User: A glutamate near the end of a helix, its backbone open to hydrogen bonding, marks this site on the divalent ion tolerance protein CutA1.

Target: MTDIVIAQTTVDDEDQAMALARGAVESKLAAGAHIDAPFTAVYWWKSEIETAREWRISYMTTVARLPELEAWVSERHSYEVPQWVTLPVTGGSGAYLSWVVEETTKL

Starting antibody Fv: VH: QVQLVQSGAEVKKPGASVKVSCKASGYTFTLYRLNWMRQAPGQGLEWMGWIFPGNGRTTYADKFQGRVTFTLDTSISTAYMELSRLRSDDTAVYYCARPDPDSPIAGLLKWGQGTLVTVSS VL: DVVMTQSPLSLPVTLGQPASISCRSSQSLLSSYGARYLHWYLQKPGQSPQLLIYLASNRAWGVPDRFSGSGSGTDFTLKISRVEAEDVGVYYCMQSLNGRSTFGQGTKLEIK

Modelled complex:
């Protein structure tokens, strides 16, 4: 088990995806961010099944920075309660893991 | 550089509506929430809700649901708060505020100067 | 909505002495990821509010280190280690959990 996590959210606008990805990296809240190609989301909303085109953002960050990243994304998100989930990173190359820690250190 | 400039003071009668503007500059207006608060004279702050200018999505505090409407004119980077069926206890200074676009700081870092709305008969 | 309760509501303090303000919420403000959705604002006389502390314990830029925040869950504290004349004003806590916000009633800090 490492100190690294992948945090994920989704948005329905590509420009917003870029803003949330770049802003988090520029703020040192994440070492990097991946924006996936758009995908079809299917989910329940107001008692109906909805279909939407969305973009997923995956942040490479640390357990230490995760609370600030969550809050930062949440208050800038277009959804009142956005999707926010985390995936633990159970291992990785030493160089990569060290880079994630270095690029998320507060300065 | 980021500025939120609000419209001037207004005097209204009970039952009327008021529309307060908040003009934004120094950042990409459509990419960040704009929050609205108010403060009655001698009293504390109340959060009224927010609008996301990029798609017009809004969240209203329960107290104001049904009486408040947030709108936009994105061509001039301006947000509006309209409060209808005014009562004397709606007399307050109304503020717009937002998070800082260029920092890791959470919370409402940038505030407008406030707009006094007086409701009297 | 989440109810925020501040105490004291009035806080006369001798210049140079410490001050402490309490804020309690009706629900936990701690996310499952460790975020504490509690912020502190100061409104100086005649001014718009200014952010002092975000996420319970982080100072906003330009805020002196005599200001500190602590707490978790439902109980939070703002401390001023040595009150200065410029600290006069009304202090508000604000929660921002789940995309909605609520302010406390405010604490008026005065130099006695």
């Amino acid at each position: 088990m490492t100190d690294i996590v992948i945090a994920q959210t989704t948005v329905d606008d590509e420009d917003q995806a870029m803003a949330l990805a770049r802003g988090a990296v520029e703020s040192k809240l994440a070492a990097g961010a991946h924006i996936d190609a758009p995908f079809t989301a299917v989910y329940w909303w107001k008692s109906e099944i909805e279909t939407a085109r969305e973009w997923r953002i995956s942040y490479m960050t640390t357990v230490a920075r995760l609370p600030e990243l969550e809050a930062w994304v949440s208050e800038r998100h277009s959804y009142e309660v956005p999707q926010w989930v985390t995936l633990p990173v159970t291992g990785g190359s030493g160089a990569y893991l060290s880079w994630v820690v270095e690029e998320t250190t507060k300065l | 550089q980021v500025q939120l400039v609000q419209s001037g003071a207004e005097v209204k009668k009970p039952g009327a509506s008021v529309k307060v503007s908040c003009k934004a500059s120094g950042y990409t207006f459509t990419l960040y929430r704009l929050n609205w608060m108010r403060q009655a004279p001698g009293q504390g702050l109340e959060w009224m809700g927010w609008i996301f200018p990029g798609n017009g999505r809004t969240t209203y505090a329960d107290k104001f649901q049904g009486r408040v409407t947030f709108t936009l004119d994105t061509s001039i980077s301006t947000a509006y708060m309209e409060l209808s069926r005014l009562r004397s206890d709606d007399t307050a200074v109304y503020y717009c505020a937002r998070p800082d676009p260029d920092s890791p700081i959470a919370g409402l870092l940038k505030w407008g100067q406030g707009t006094l709305v007086t409701v009297s008969s | 909505d989440v109810v925020m309760t501040q105490s004291p509501l009035s806080l006369p303090v001798t210049l140079g002495q410490p001050a402490s303000i309490s804020c309690r919420s009706s629900q936990s403000l701690l996310s499952s990821y460790g975020a504490r959705y509690l912020h502190w604002y100061l409104q100086k006389p005649g001014q718009s509010p200014q952010l002092l502390i975000y996420l319970a314990s982080n100072r906003a830029w330009g805020v002196p280190d005599r200001f500190s925040g602590s707490g978790s869950g439902t109980d939070f504290t703002l401390k001023i280690s040595r009150v200065e004349a410029e600290d006069v004003g009304v202090y508000y806590c604000m929660q921002s959990l789940n995309g909605r916000s609520t302010f406390g009633q405010g604490t008026k800090l005065e130099i006695k």

How does the antibody sit?

Reply: The heavy chain meets that residue, Glu75, and the following loop, while the light chain lies mainly along Leu66 to Ala71. All structures and binding outcomes here are computed, not measured, and may be mistaken. Numbering runs sequentially along each chain, and residues without a chain label are the target's.

User: What about heavy-chain Arg57 to Lys with light-chain Ala35 to Ile?

Reply: The arginine forms a salt bridge with Asp12 and touches Tyr79; the alanine meets Pro67. Predicted affinity falls sharply. No reliable binding arrangement emerges, so contacts cannot explain why.

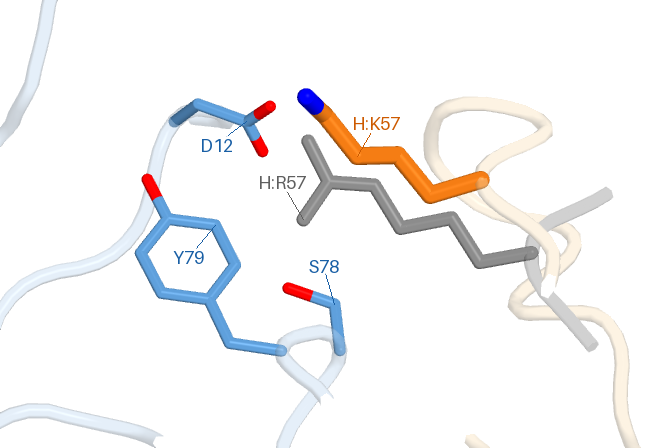
Heavy-chain Arg57 to Lys near Asp12 and Tyr79, with the old side chain gray, the new orange and target residues blue. In every panel, a dashed line is a polar contact in that particular model; the text goes by what most predictions agree on, which may be fewer bonds.

User: And heavy-chain Arg33 to Tyr with heavy-chain Gly107 to Ile?

Reply: The arginine hydrogen-bonds to the backbones of Ser74, Glu75, His77 and Tyr79, and the glycine's backbone bonds to Glu75. This candidate is predicted to be severely damaging. Its placement is uncertain, but tyrosine probably cannot reproduce arginine's network.

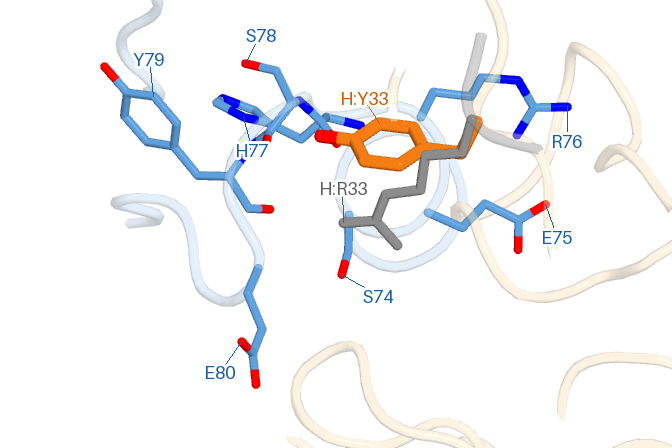
Heavy-chain Arg33 to Tyr, overlaid on the earlier design's pose, beside Ser74 through Glu80.

User: How about heavy-chain Ala106 to Pro with light-chain Tyr33 to Thr?

Reply: The alanine grazes Glu75; the tyrosine contacts Leu66, Glu70, Trp84 and Thr86, bonding to Trp84's backbone. Predicted binding is improved, making this the best design so far. Proline rests against Ala71, threonine and light-chain Tyr37 bond to Glu70, and light-chain Tyr54 bonds to Glu68. Either mutation could be responsible.

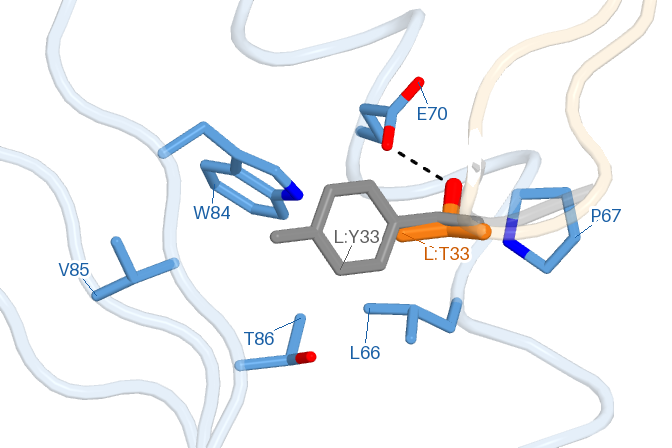
Light-chain Tyr33 to Thr near Leu66, Glu70 and Trp84.

User: From there, heavy-chain Asn55 to His with light-chain Leu55 to Arg?

Reply: The asparagine hardly reaches Asp12 and Ser78; the leucine lies against Glu68 and Ala71. Predicted binding is greatly reduced. Histidine meets Ser78 and arginine pairs with Glu68, but its charge approaches Lys106, and light-chain Tyr54 and heavy-chain Ser103 lose hydrogen bonds. Those costs may outweigh the salt bridge.

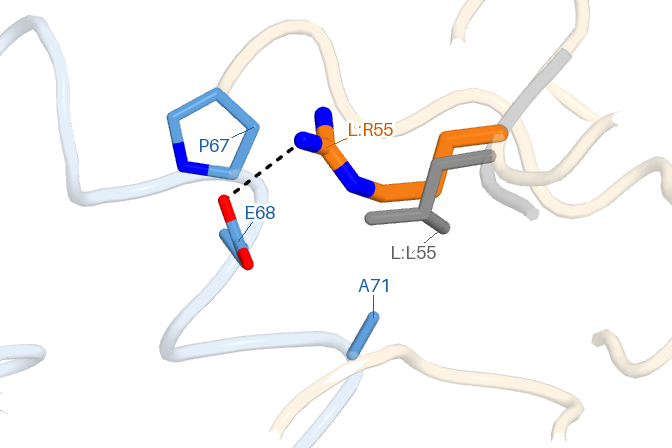
Light-chain Leu55 to Arg beside Pro67, Glu68 and Ala71.

User: What of heavy-chain Gly107 to Asn with light-chain Thr33 to Ser?

Reply: The glycine bonds to Glu75; the threonine touches Leu66 and bonds to Glu70. Predicted affinity rises, and this becomes the best design so far. Asparagine keeps the backbone bond, while serine bonds to both Glu70 and Trp84. That extra bond may help, though neither mutation is tested alone.

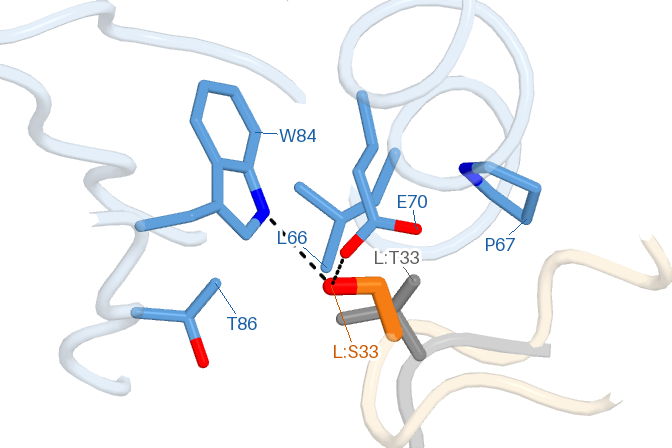
Light-chain Thr33 to Ser near Leu66, Glu70 and Trp84.

User: And heavy-chain Ser103 to Leu with light-chain Ser33 to Phe?

Reply: The first serine skims Trp72 and Arg76; the second bonds to Glu70 and Trp84. The pair is predicted to be damaging. Leucine adds little contact, and phenylalanine covers Leu66, Glu70, Trp84 and Thr86 without hydrogen bonding. Light-chain Tyr37 and Tyr54 also lose their glutamate bonds, suggesting this patch prefers a small hydroxyl side chain.

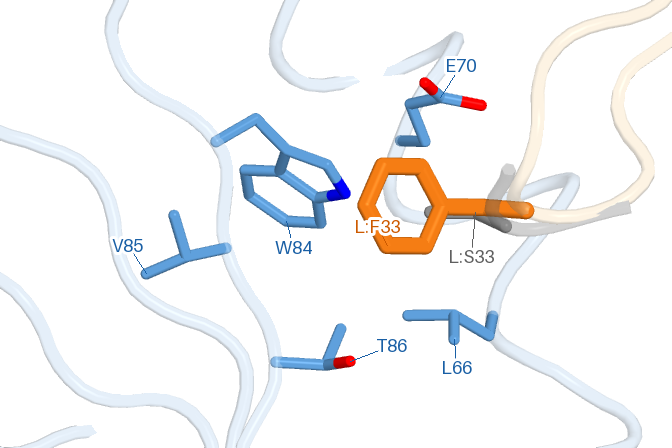
Light-chain Ser33 to Phe among Leu66, Glu70, Trp84 and Thr86.

User: What happens with heavy-chain Leu31 to Asn and heavy-chain Arg33 to Lys?

Reply: The leucine touches Asp15 and Gln16, and the arginine holds its four backbone partners. Predicted binding is reduced. Asparagine shifts to Ala19, and lysine misses Tyr79. Charge alone may not replace arginine's broad, branched hydrogen-bond donor group.

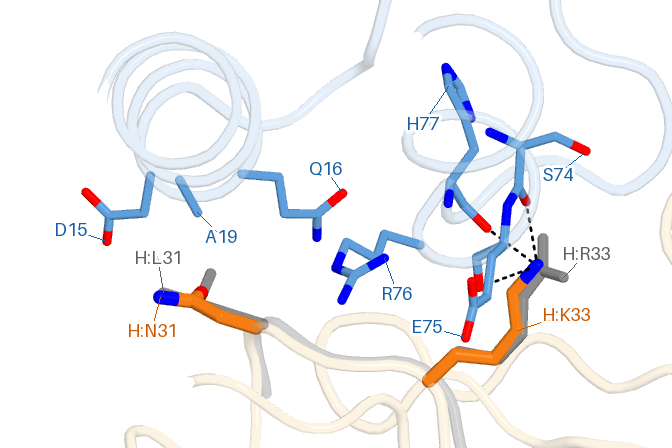
Heavy-chain Arg33 to Lys and Leu31 to Asn near Ala19, Glu75 and His77.

User: And heavy-chain Leu31 to Phe with heavy-chain Arg33 to Asn?

Reply: Again, leucine starts against Asp15 and Gln16, and arginine at the helix end. Predicted affinity falls steeply. Phenylalanine meets Ala19, asparagine bonds only to Glu75 and His77, and heavy-chain Thr59 loses its Glu80 bond. A short, neutral side chain probably serves these backbone oxygens poorly.

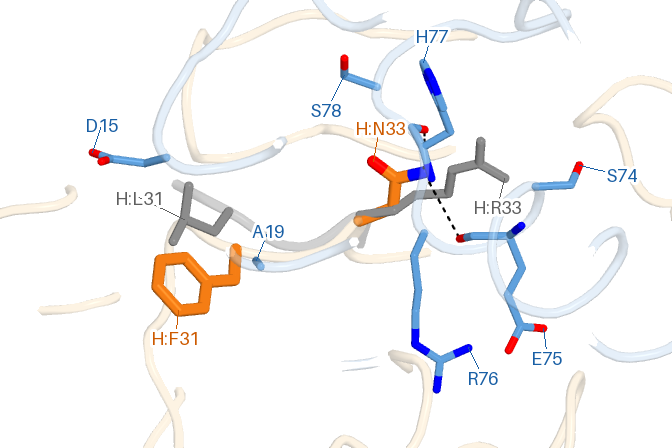
Heavy-chain Arg33 to Asn and Leu31 to Phe near Ala19, Glu75 and His77.

User: How about heavy-chain Arg57 to Phe with heavy-chain Thr59 to Asn?

Reply: The arginine now just rests on Tyr79, while the threonine bonds to Glu80. Predicted binding is essentially unchanged, so neither mutation is kept. Phenylalanine preserves the Tyr79 contact, while asparagine has no steady partner, suggesting the threonine's bond is dispensable.

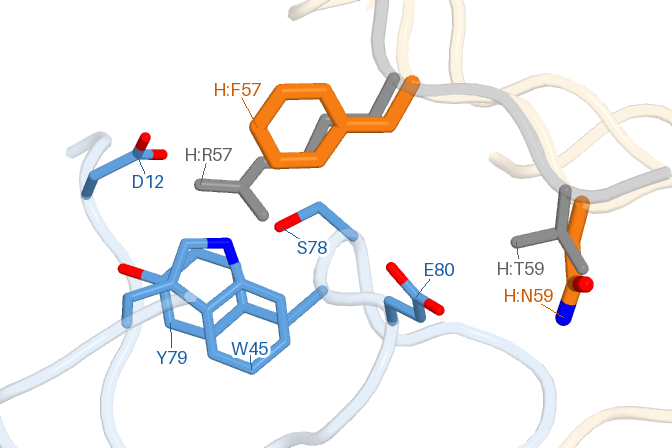
Heavy-chain Arg57 to Phe and Thr59 to Asn beside Tyr79 and Glu80.

User: Heavy-chain Pro106 to Val with light-chain Asn98 to Arg?

Reply: The proline sits against Ala71; the asparagine brushes Glu80 and Val81. This candidate is predicted to be tolerated, without gain. Valine touches Ala71 and Trp72, and arginine stays peripheral. Another compact nonpolar residue apparently serves in proline's place.

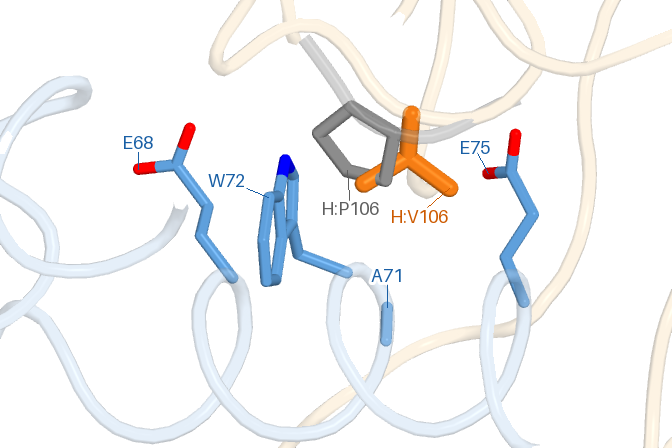
Heavy-chain Pro106 to Val near Ala71 and Trp72.

User: What about heavy-chain Leu31 to Asn with heavy-chain Asn107 to Tyr?

Reply: The leucine contacts Asp15 and Gln16; the asparagine's backbone bonds to Glu75. Predicted affinity stays about level. The new asparagine makes only glancing contacts, while tyrosine keeps the backbone bond and leans on Glu75. This points to lysine as the likelier cause of the loss when heavy-chain positions 31 and 33 become Asn and Lys.

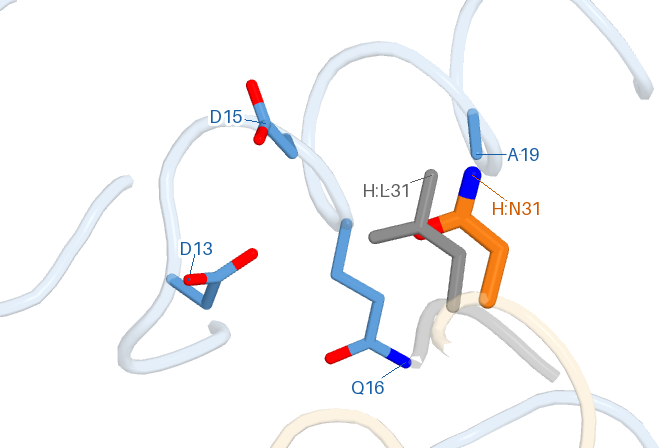
Heavy-chain Leu31 to Asn near Asp15, Gln16 and Ala19.

User: And heavy-chain Arg57 to Tyr with light-chain Gly99 to Asn?

Reply: The arginine touches Tyr79, and the glycine scarcely reaches Glu80. Predicted binding is much the same. Tyrosine bonds to Glu80, and asparagine to Ser74 and Glu80's backbone. Heavy-chain Arg33 loses its Tyr79 bond, perhaps offsetting those gains.

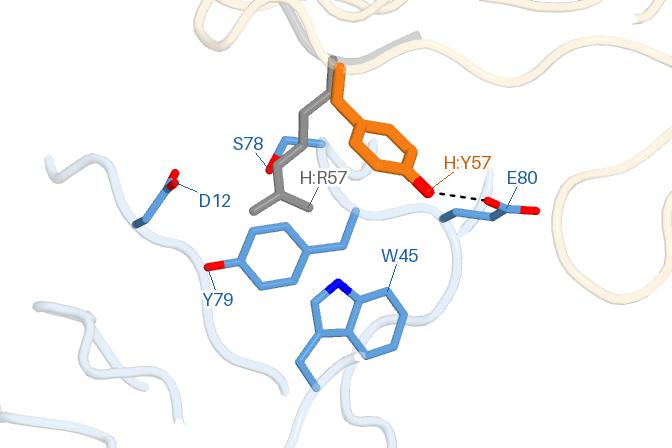
Heavy-chain Arg57 to Tyr beside Tyr79 and Glu80.

User: Light-chain Tyr37 to Phe with light-chain Ala56 to Gly?

Reply: The tyrosine contacts Ala71 and bonds to Glu70; the alanine has no lasting target contact. Together the mutations are predicted to be tolerated, with no advantage. Phenylalanine still lies against both residues and glycine remains uninvolved, so the hydroxyl seems optional.

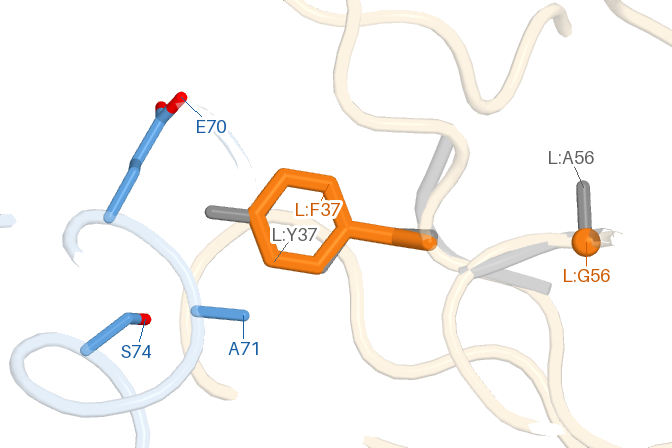
Light-chain Tyr37 to Phe and Ala56 to Gly, with Glu70, Ala71 and Ser74.

User: What of heavy-chain Pro106 to Ser with light-chain Ala35 to Trp?

Reply: The proline meets Ala71, and the alanine Pro67. Predicted binding is drastically reduced, with no dependable placement to inspect. Both candidates enlarging light-chain Ala35 fare badly, hinting at crowding, although each carries another mutation.

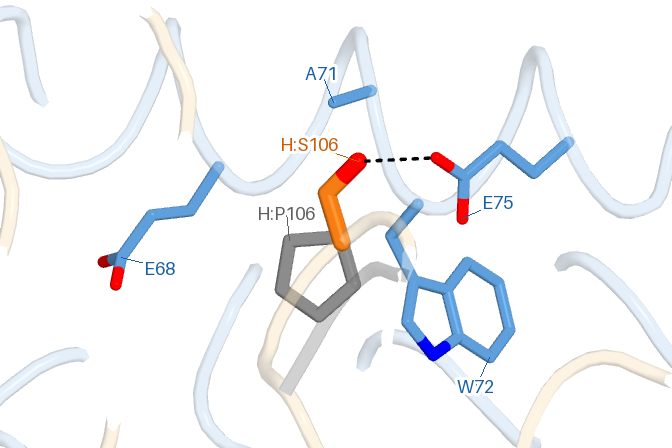
Heavy-chain Pro106 to Ser near Ala71, Trp72 and Glu75.

User: And heavy-chain Phe52 to Asn with light-chain Arg100 to Asn?

Reply: The phenylalanine contacts Gln16, His77 and Ser78; the arginine forms a salt bridge with Glu80. Predicted affinity falls. Heavy-chain Asn52 bonds to Ser78's backbone, while light-chain Asn100 disengages. Lost aromatic packing, lost charge pairing or both could explain it.

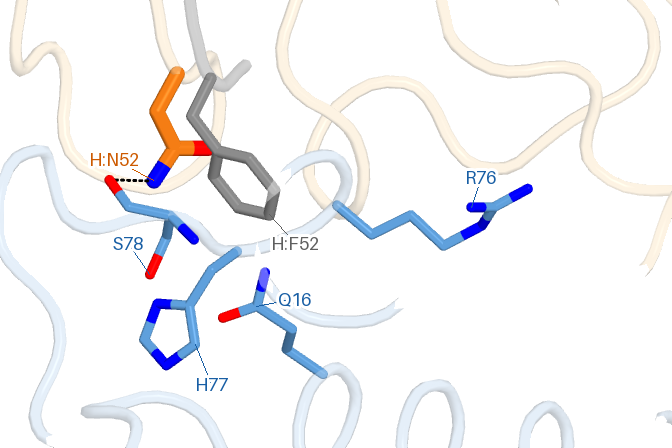
Heavy-chain Phe52 to Asn near Gln16, His77 and Ser78.

User: Which design comes out best overall?

Reply: The one carrying heavy-chain Ala106 to Pro, heavy-chain Gly107 to Asn and light-chain Tyr33 to Ser. Its predicted binding is greatly improved over the start, and its interface is confidently modelled.

Final design: VH: QVQLVQSGAEVKKPGASVKVSCKASGYTFTLYRLNWMRQAPGQGLEWMGWIFPGNGRTTYADKFQGRVTFTLDTSISTAYMELSRLRSDDTAVYYCARPDPDSPIPNLLKWGQGTLVTVSS VL: DVVMTQSPLSLPVTLGQPASISCRSSQSLLSSSGARYLHWYLQKPGQSPQLLIYLASNRAWGVPDRFSGSGSGTDFTLKISRVEAEDVGVYYCMQSLNGRSTFGQGTKLEIK

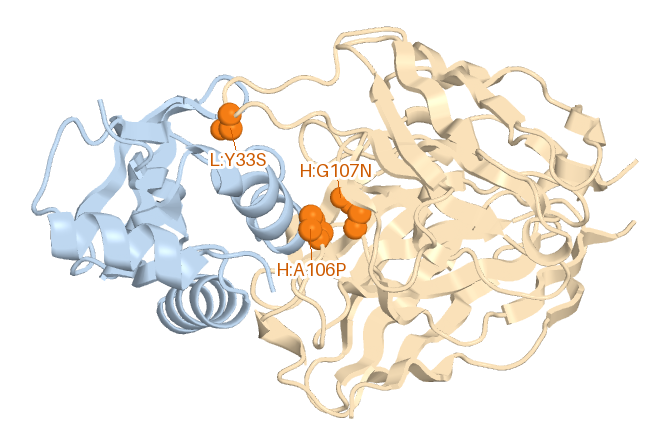
The final complex, with the target pale blue, the binder pale orange and side chains differing from the start as orange spheres.

User: So what does this target want?

Reply: The predictions favor heavy-chain Arg33 bonding to the backbone around Glu75, aromatic heavy-chain Phe52 beside Ser78, and positively charged light-chain Arg100 at Glu80. Along the helix, they favor a small hydroxyl side chain at light-chain 33 and a compact nonpolar one at heavy-chain 106. Heavy-chain 107 bonds through its backbone and accepts asparagine or tyrosine, while heavy-chain 57 accepts aromatics.

They disfavor replacing heavy-chain Arg33, adding bulk at light-chain 33 or 35, and placing positive charge at light-chain 55, near Lys106. Because the mutations come in pairs, these individual preferences remain inferences.